# A minibinder against a hemerythrin-like protein

The target is a hemerythrin-like domain-containing protein from Pseudomonadota, possibly just one domain of it. The binding site is mostly helical and joins a proline- and leucine-rich stretch near the N-terminus to a second stretch of polar and nonpolar residues.

Target sequence: MKRAPFLLPLSREHHTALSLARRCERAAQAGDAALIAASCEEAVNALAGHLKSHFATEENSLLPLLQNAAQQPLVERTLAEHRQLQELHAGLLRHDATSLEAFGKTMIAHVRFEERELFPAIEASL

Starting binder, 80 residues: SREDERLKREMVREARKAIRALKKAIKATRDPELKREAIGYVRALRRVLAGYGRRSARSVVHDLTQLMLKSKALIRKIRQ

Folding the sequences together gives this model.
């Protein structure tokens, strides 16, 4: 089944986010200080750049399409997970391995939630 | 890339559909502010479509994504 075309750009960005997230998780689990530092810097740059833009598009333009009361838990979860990821920024700046692992795991779960639950709800509401 | 060009073509097709949907919404709404906003999105989409062949796929996809999401949100608001 094809994703609705207006969501394809966001889904494409999810592939990039998953690749980064997997590298972050692996680096933290390996315990290699050089890999942890490099992956933390990658995650910081993503949060300041393409993830910031990605989250803003979702929050400002996508989530308003879900107005039904039954859909509000999906909106709330999206916002909460965006906040959770953004709250890891300070630990990532410190090259904290626990923060890096949490970033990786949370990002993977978040992308899966959006692709499996959020985006289908958006598609059904149009 | 080849994938980028395919996405650009898909988004161009979707932008044309969005213009048709916005024009129907413009006819349906009695709210002058919503009408003005919808007319603005039609004009913005047409501007991108007039020049997209000379622009990079990524730049075109970015602009069309923003405009199409805003257009869909406005059309839904008009239908309420």
């Amino acid at each position: 089944m094809k994703r609705a075309p207006f969501l394809l750009p966001l889904s494409r960005e999810h592939h990039t986010a998953l690749s980064l997230a997997r590298r972050c998780e692996r680096a933290a689990q390996a315990g290699d200080a050089a890999l942890i530092a490099a992956s933390c810097e990658e995650a910081v740059n993503a949060l300041a750049g393409h993830l910031k833009s990605h989250f803003a598009t979702e929050e400002n333009s996508l989530l308003p399409l879900l107005q039904n009361a039954a859909q509000q838990p999906l909106v709330e979860r999206t916002l909460a997970e965006h906040r959770q990821l953004q709250e890891l920024h300070a630990g990532l700046l410190r090259h904290d391995a626990t923060s890096l692992e949490a970033f990786g795991k949370t990002m993977i779960a978040h992308v899966r939630f959006e692709e499996r639950e959020l985006f289908p709800a958006i598609e059904a509401s149009l | 890339s080849r994938e980028d060009e395919r996405l650009k073509r898909e988004m161009v097709r979707e932008a044309r559909k969005a213009i048709r949907a916005l024009k129907k919404a413009i006819k349906a709404t009695r709210d002058p502010e919503l009408k003005r906003e919808a007319i603005g999105y039609v004009r913005a989409l047409r501007r991108v479509l007039a020049g997209y062949g000379r622009r990079s796929a990524r730049s075109v996809v970015h602009d069309l994504t923003q405009l199409m999401l805003k257009s869909k949100a406005l059309i839904r608001k008009i239908r309420q």

Binder helix 1 lies along target Pro5, Leu8, Pro9 and Arg12. Helix 3 crosses target Phe6 and Pro9 and runs past Thr57, Ser61 and Leu65.

Every structure here, and every verdict on whether a swap helps, harms or preserves binding, is computed rather than measured. Each variant is built on the incumbent, the best design so far, and replaces it only by ranking better. Swaps always refer to the binder.

## Around the edges of the interface

Binder Glu14 rests against target Pro5, and binder Lys70 grazes target Ser61. What does E14L+K70I do?

Predicted binding is far weaker, and the binder cannot be placed reliably. Both swaps trade charge for hydrocarbon, but this pair cannot show which is responsible.

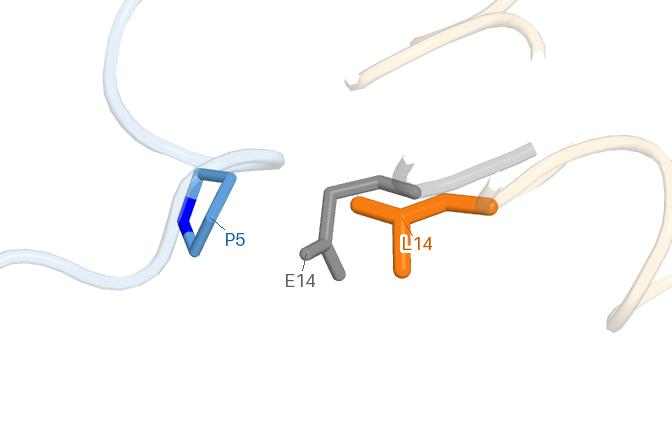
E14L beside target Pro5, with the old side chain gray, the new one orange and the target blue. These views use one predicted model apiece and draw its polar contacts as dashes; only those that persist from model to model count as bonds in the text.

Binder Glu3 brushes target Arg12, while binder Arg76 leans on target Leu65 and hydrogen-bonds to the backbone there and at Ser125. How does E3Y+R76H fare?

It ranks about level with the incumbent. Tyr3 lies against target Arg12, whereas His76 loses the hydrogen bonds and only skims target Leu65 and Gln67. A gain may offset a loss, or neither may matter much.

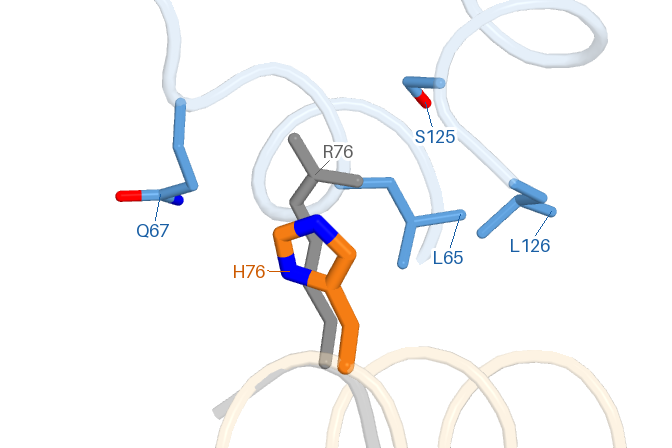
R76H with target Leu65, Gln67, Ser125 and Leu126.

Binder Asp4 forms a salt bridge with target Arg12, and Gln80, in the binder's terminal loop, hydrogen-bonds to target Gln67. What follows from D4A+Q80R?

Predicted affinity falls sharply, leaving no trustworthy arrangement to inspect. Disturbing polar contacts at both ends of the site may be the cause, though the swaps cannot be judged separately.

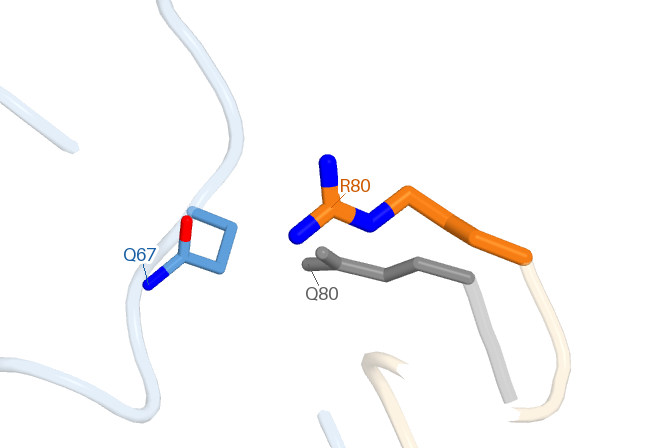
Q80R near target Gln67.

On helix 3, Lys72 lies against target Phe6 and Ala73 just reaches target Leu65. What is the effect of K72D+A73S?

The pair is predicted to destabilize the complex greatly, and its geometry becomes uncertain. Lysine's long hydrocarbon stem can cover an aromatic ring, so short polar replacements plausibly suit this nonpolar patch poorly.

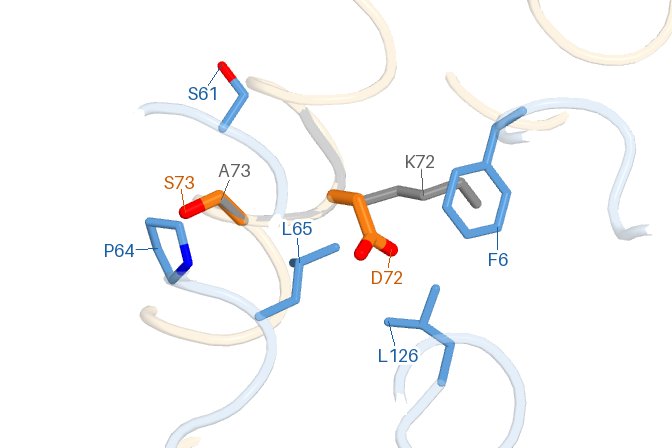
K72D+A73S laid onto the earlier design's pose, near target Phe6, Pro64, Leu65 and Leu126.

## In and around the middle of the site

Asp63, on binder helix 3, has no lasting contact with the target. Does D63E change anything?

Predicted affinity holds steady. Glu63 finds no partner either, as seems reasonable for the same charge extended by one carbon.

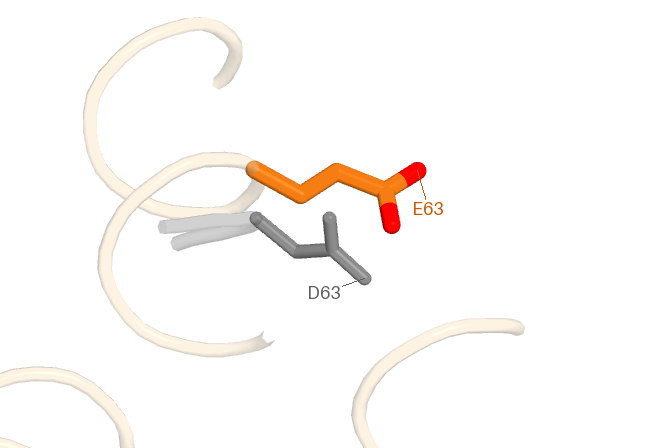
D63E, with no target residue close enough to draw.

One turn along, binder Gln66 hydrogen-bonds to target Thr57. What happens when Q66N shortens it?

Predicted affinity rises greatly, and this variant becomes the incumbent. Asn66 nestles against target Thr57 and hydrogen-bonds to both Thr57 and Ser61. Binder Leu69 also gains contact with target Leu62, and binder Lys70 settles onto target Ser61. The shorter amide probably lets the helix sit more snugly while satisfying both hydroxyls.

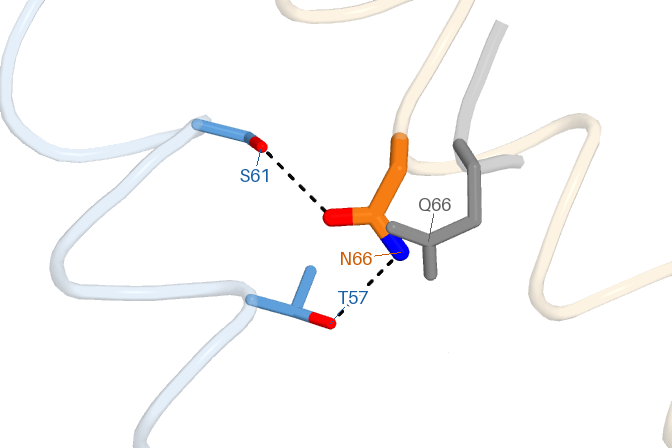
Q66N with target Thr57 and Ser61.

Leu7, on binder helix 1, sits against target Leu8 and Pro9. How does L7W compare?

It ranks far worse, with no dependable binding geometry. Tryptophan is also hydrophobic, so the likely trouble is a rigid ring too large for the space.

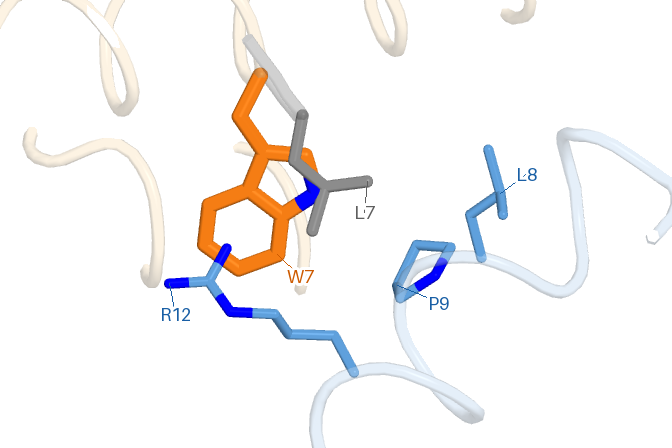
L7W laid onto the earlier design's pose, beside target Leu8, Pro9 and Arg12.

Binder Lys70 now rests on target Ser61. What does K70R bring?

The modelled interface improves, and the swap is carried forward. Arg70 keeps the contact and adds a hydrogen bond to target Ser61, which may account for the gain in this particular design.

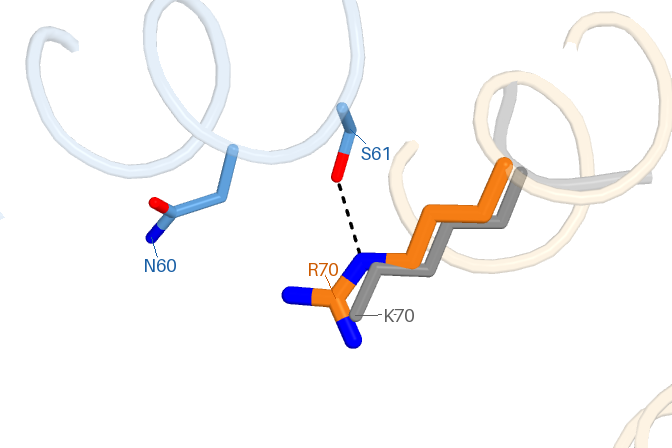
K70R beside target Asn60 and Ser61.

Binder Glu10 touches target Pro5, and binder Asn66 hydrogen-bonds to target Thr57 and Ser61. Where does E10Y+N66H rank?

It ranks far worse, and no placement is convincing. Given the earlier sensitivity of position 66, a ring displacing the small amide is the natural suspect, but tyrosine may contribute.

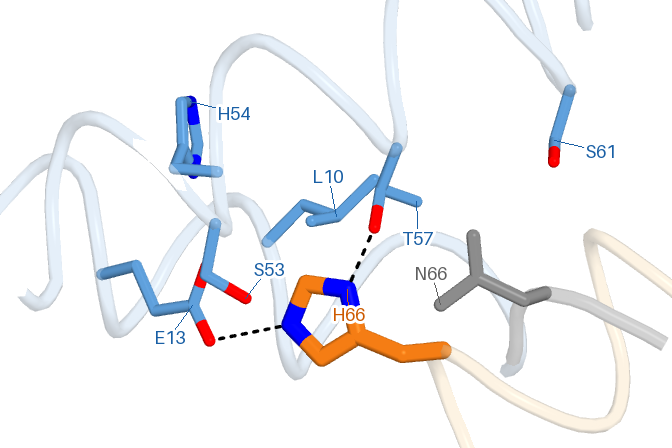
N66H among target residues including Ser53, His54, Thr57 and Ser61.

## Along helix 1

Binder Glu10 still lies against target Pro5. What comes of E10F?

Predicted binding is essentially unchanged. Phe10 covers target Pro5 and Leu8, but binder Ala73 loses target Pro64 and Leu65, and binder Gln80 loses its hydrogen bond to target Gln67. The distant losses may cancel the local gain.

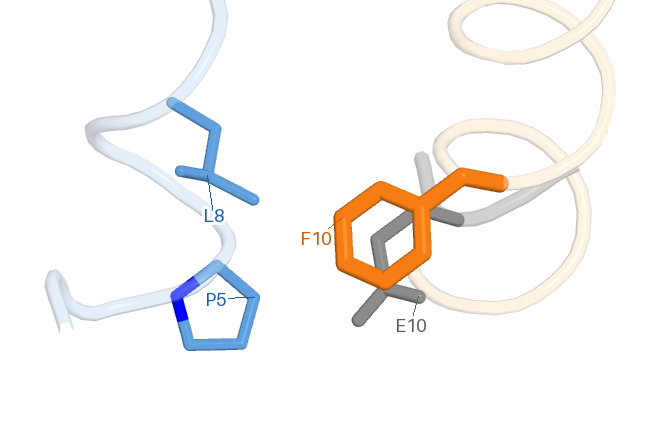
E10F with target Pro5 and Leu8.

Binder Glu14 also meets target Pro5. How does E14L do alone?

It ranks about the same. Leu14 reaches target Pro5 and Phe6, while binder Ala73 parts from target Pro64 and binder Arg76 loses its packing and backbone hydrogen bond at target Ser125. This points to K70I, or the combination, in the first variant's decline, although the incumbent has since changed.

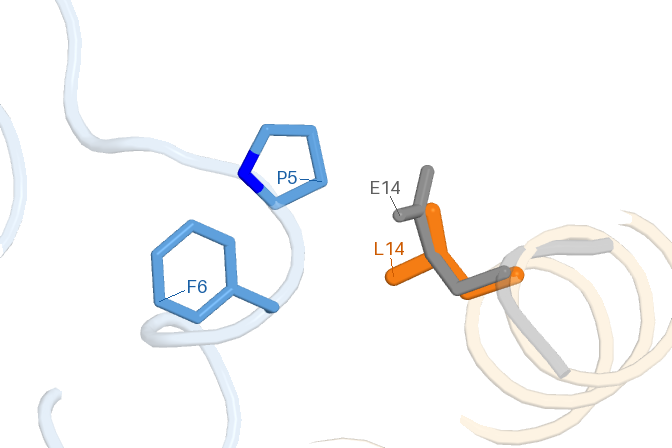
E14L with target Pro5 and Phe6.

Binder Asp4 pairs with target Arg12. What if D4K reverses its charge?

Predicted affinity hardly moves. The salt bridge disappears and Lys4 merely grazes target Arg12. That bridge seems to contribute little, so its loss alone is unlikely to explain D4A+Q80R.

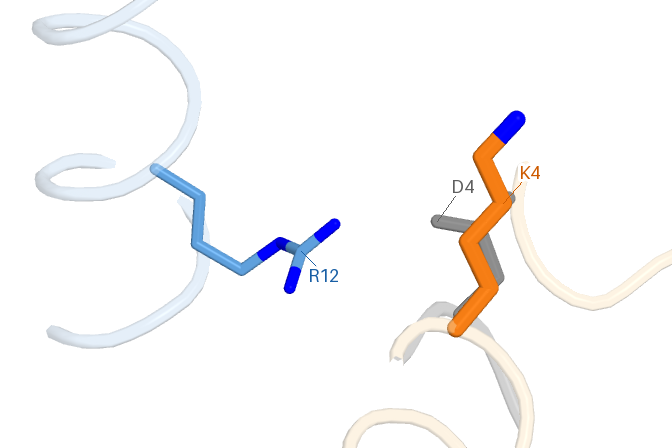
D4K near target Arg12.

## The C-terminal end of helix 3

Binder Lys77 makes glancing contact with target Gln67. Does K77H matter?

The modelled interface is about as good as before. His77 has no persistent partner, suggesting that little depends on this position.

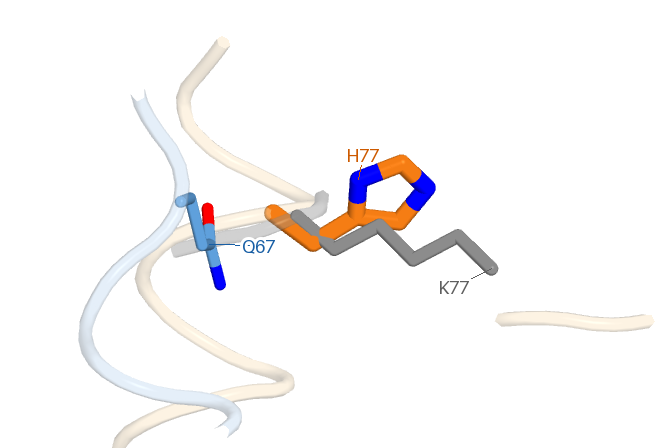
K77H near target Gln67.

Binder Arg76 now lies against target Ser125, hydrogen-bonding to that serine and to the backbones of target Leu65 and Ser125. What does R76L do?

The swap is predicted to stabilize the complex and joins the incumbent. Leu76 gives up the hydrogen bonds and fits against target Leu65 and Leu126. Burying hydrocarbon among leucines may pay better than polar bonds that compete with water.

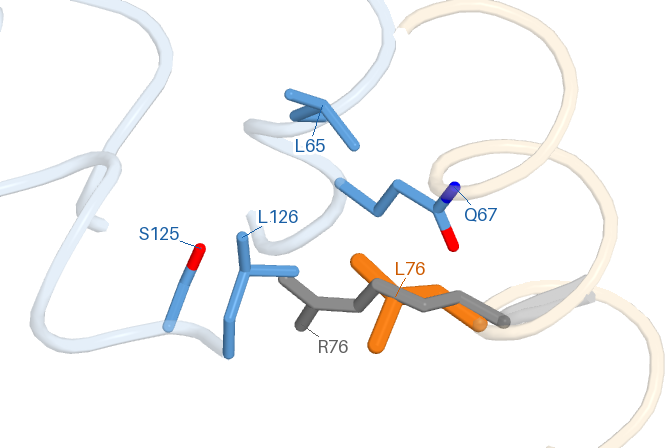
R76L with target Leu65, Gln67, Ser125 and Leu126.

## Around target Pro5, Phe6 and Ser61

Back on helix 1, Glu10 contacts target Pro5. How does E10I fare?

The ranking stays about even, so the swap is not kept. Ile10 only skims target Pro5 and Leu8, and binder Thr65 loses touch with target Pro9. Isoleucine apparently buries too little here to help.

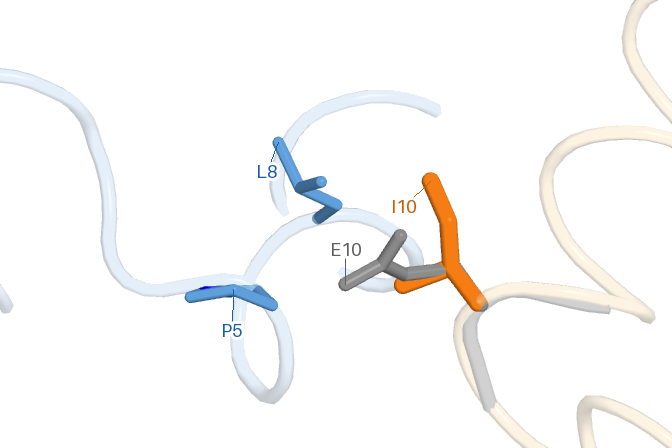
E10I beside target Pro5 and Leu8.

Binder Lys72 spans target Phe6 and Leu126. What results from K72V?

The modelled interface deteriorates. Val72 touches target Leu65 instead, binder Leu76 loses both its leucine partners, and binder Ala73 loses target Pro64. As with aspartate earlier, the side chain may simply be too short.

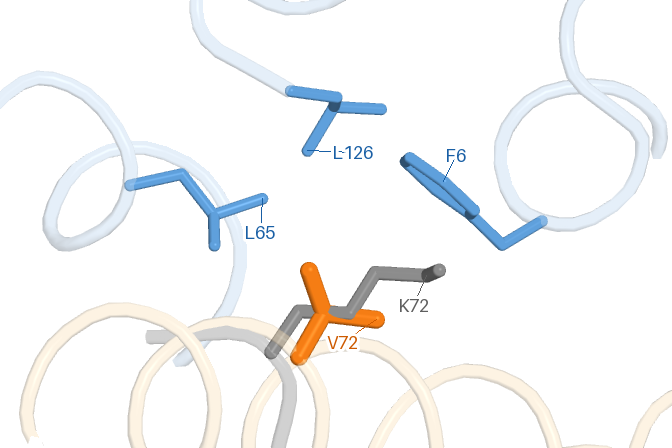
K72V with target Phe6, Leu65 and Leu126.

Binder Glu10 meets target Pro5, and Met68 on helix 3 leans on target Phe6. What about E10I+M68V?

Predicted binding is stronger, and both swaps are kept. Ile10 rests on target Pro5 and Val68 scarcely reaches target Phe6, which binder Glu14 now contacts. Binder Thr65 again loses target Pro9. Because E10I alone made no difference to the same incumbent, M68V or the pairing appears responsible. The contacts do not clearly explain why.

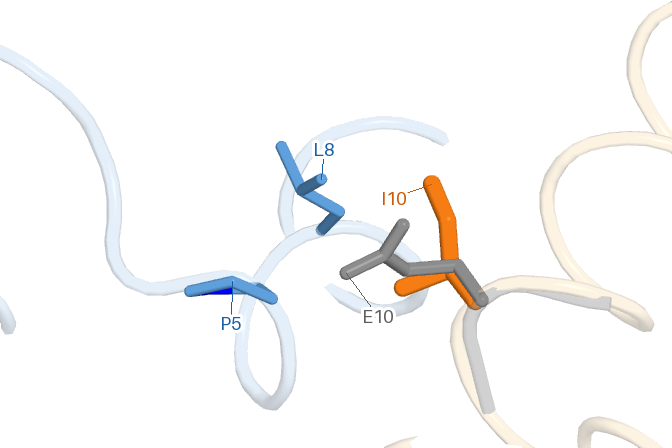
The E10I swap of the pair, with target Pro5 and Leu8.

Binder Arg70 touches and hydrogen-bonds to target Ser61. What happens when R70K restores lysine?

Predicted affinity is about the same, and the incumbent keeps arginine. Lys70 retains the contact without the hydrogen bond, so arginine's earlier advantage may depend on its surroundings.

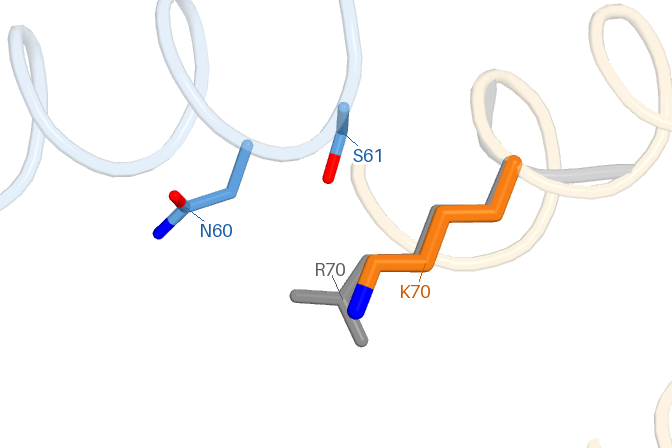
R70K beside target Asn60 and Ser61.

## The whole interface

The best design carries E10I+Q66N+M68V+K70R+R76L. It ranks far better than the start, and its interface is predicted with confidence.

Its sequence: SREDERLKRIMVREARKAIRALKKAIKATRDPELKREAIGYVRALRRVLAGYGRRSARSVVHDLTNLVLRSKALILKIRQ

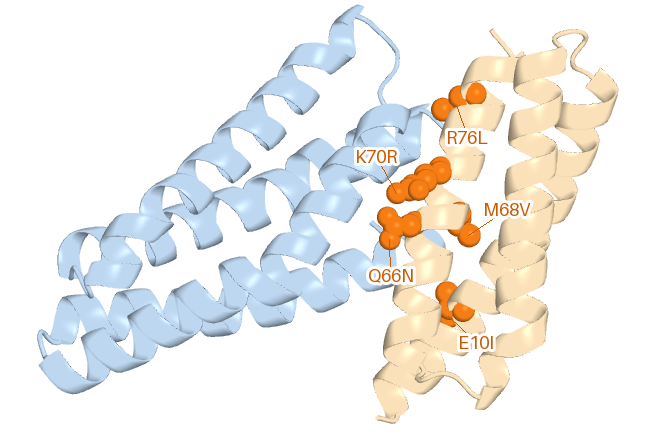
The final complex, with the target pale blue, the binder pale orange and side chains that differ from the start as orange spheres.

The predictions most clearly favor a short amide, asparagine, at binder position 66, bridging target Thr57 and Ser61. Beside it they favor a long basic residue at 70, with arginine at least matching lysine. The target's nonpolar patch is best served by leucine at 76, against target Leu126, and by lysine's long stem at 72, across target Phe6 and Leu126. Valine at 68 is favored in the company of isoleucine at 10.

Binder Leu7, Met11, Leu69 and Ala73 supply further nonpolar contact, though Met11 and Leu69 are never varied. Binder positions 4, 10, 14, 63 and 77 tolerate the single swaps tried, without predicted gain.

The predictions argue against tryptophan at 7 and short side chains at 72. Less certainly, because each comes only in a pair, they also caution against histidine at 66, isoleucine at 70 and arginine at 80.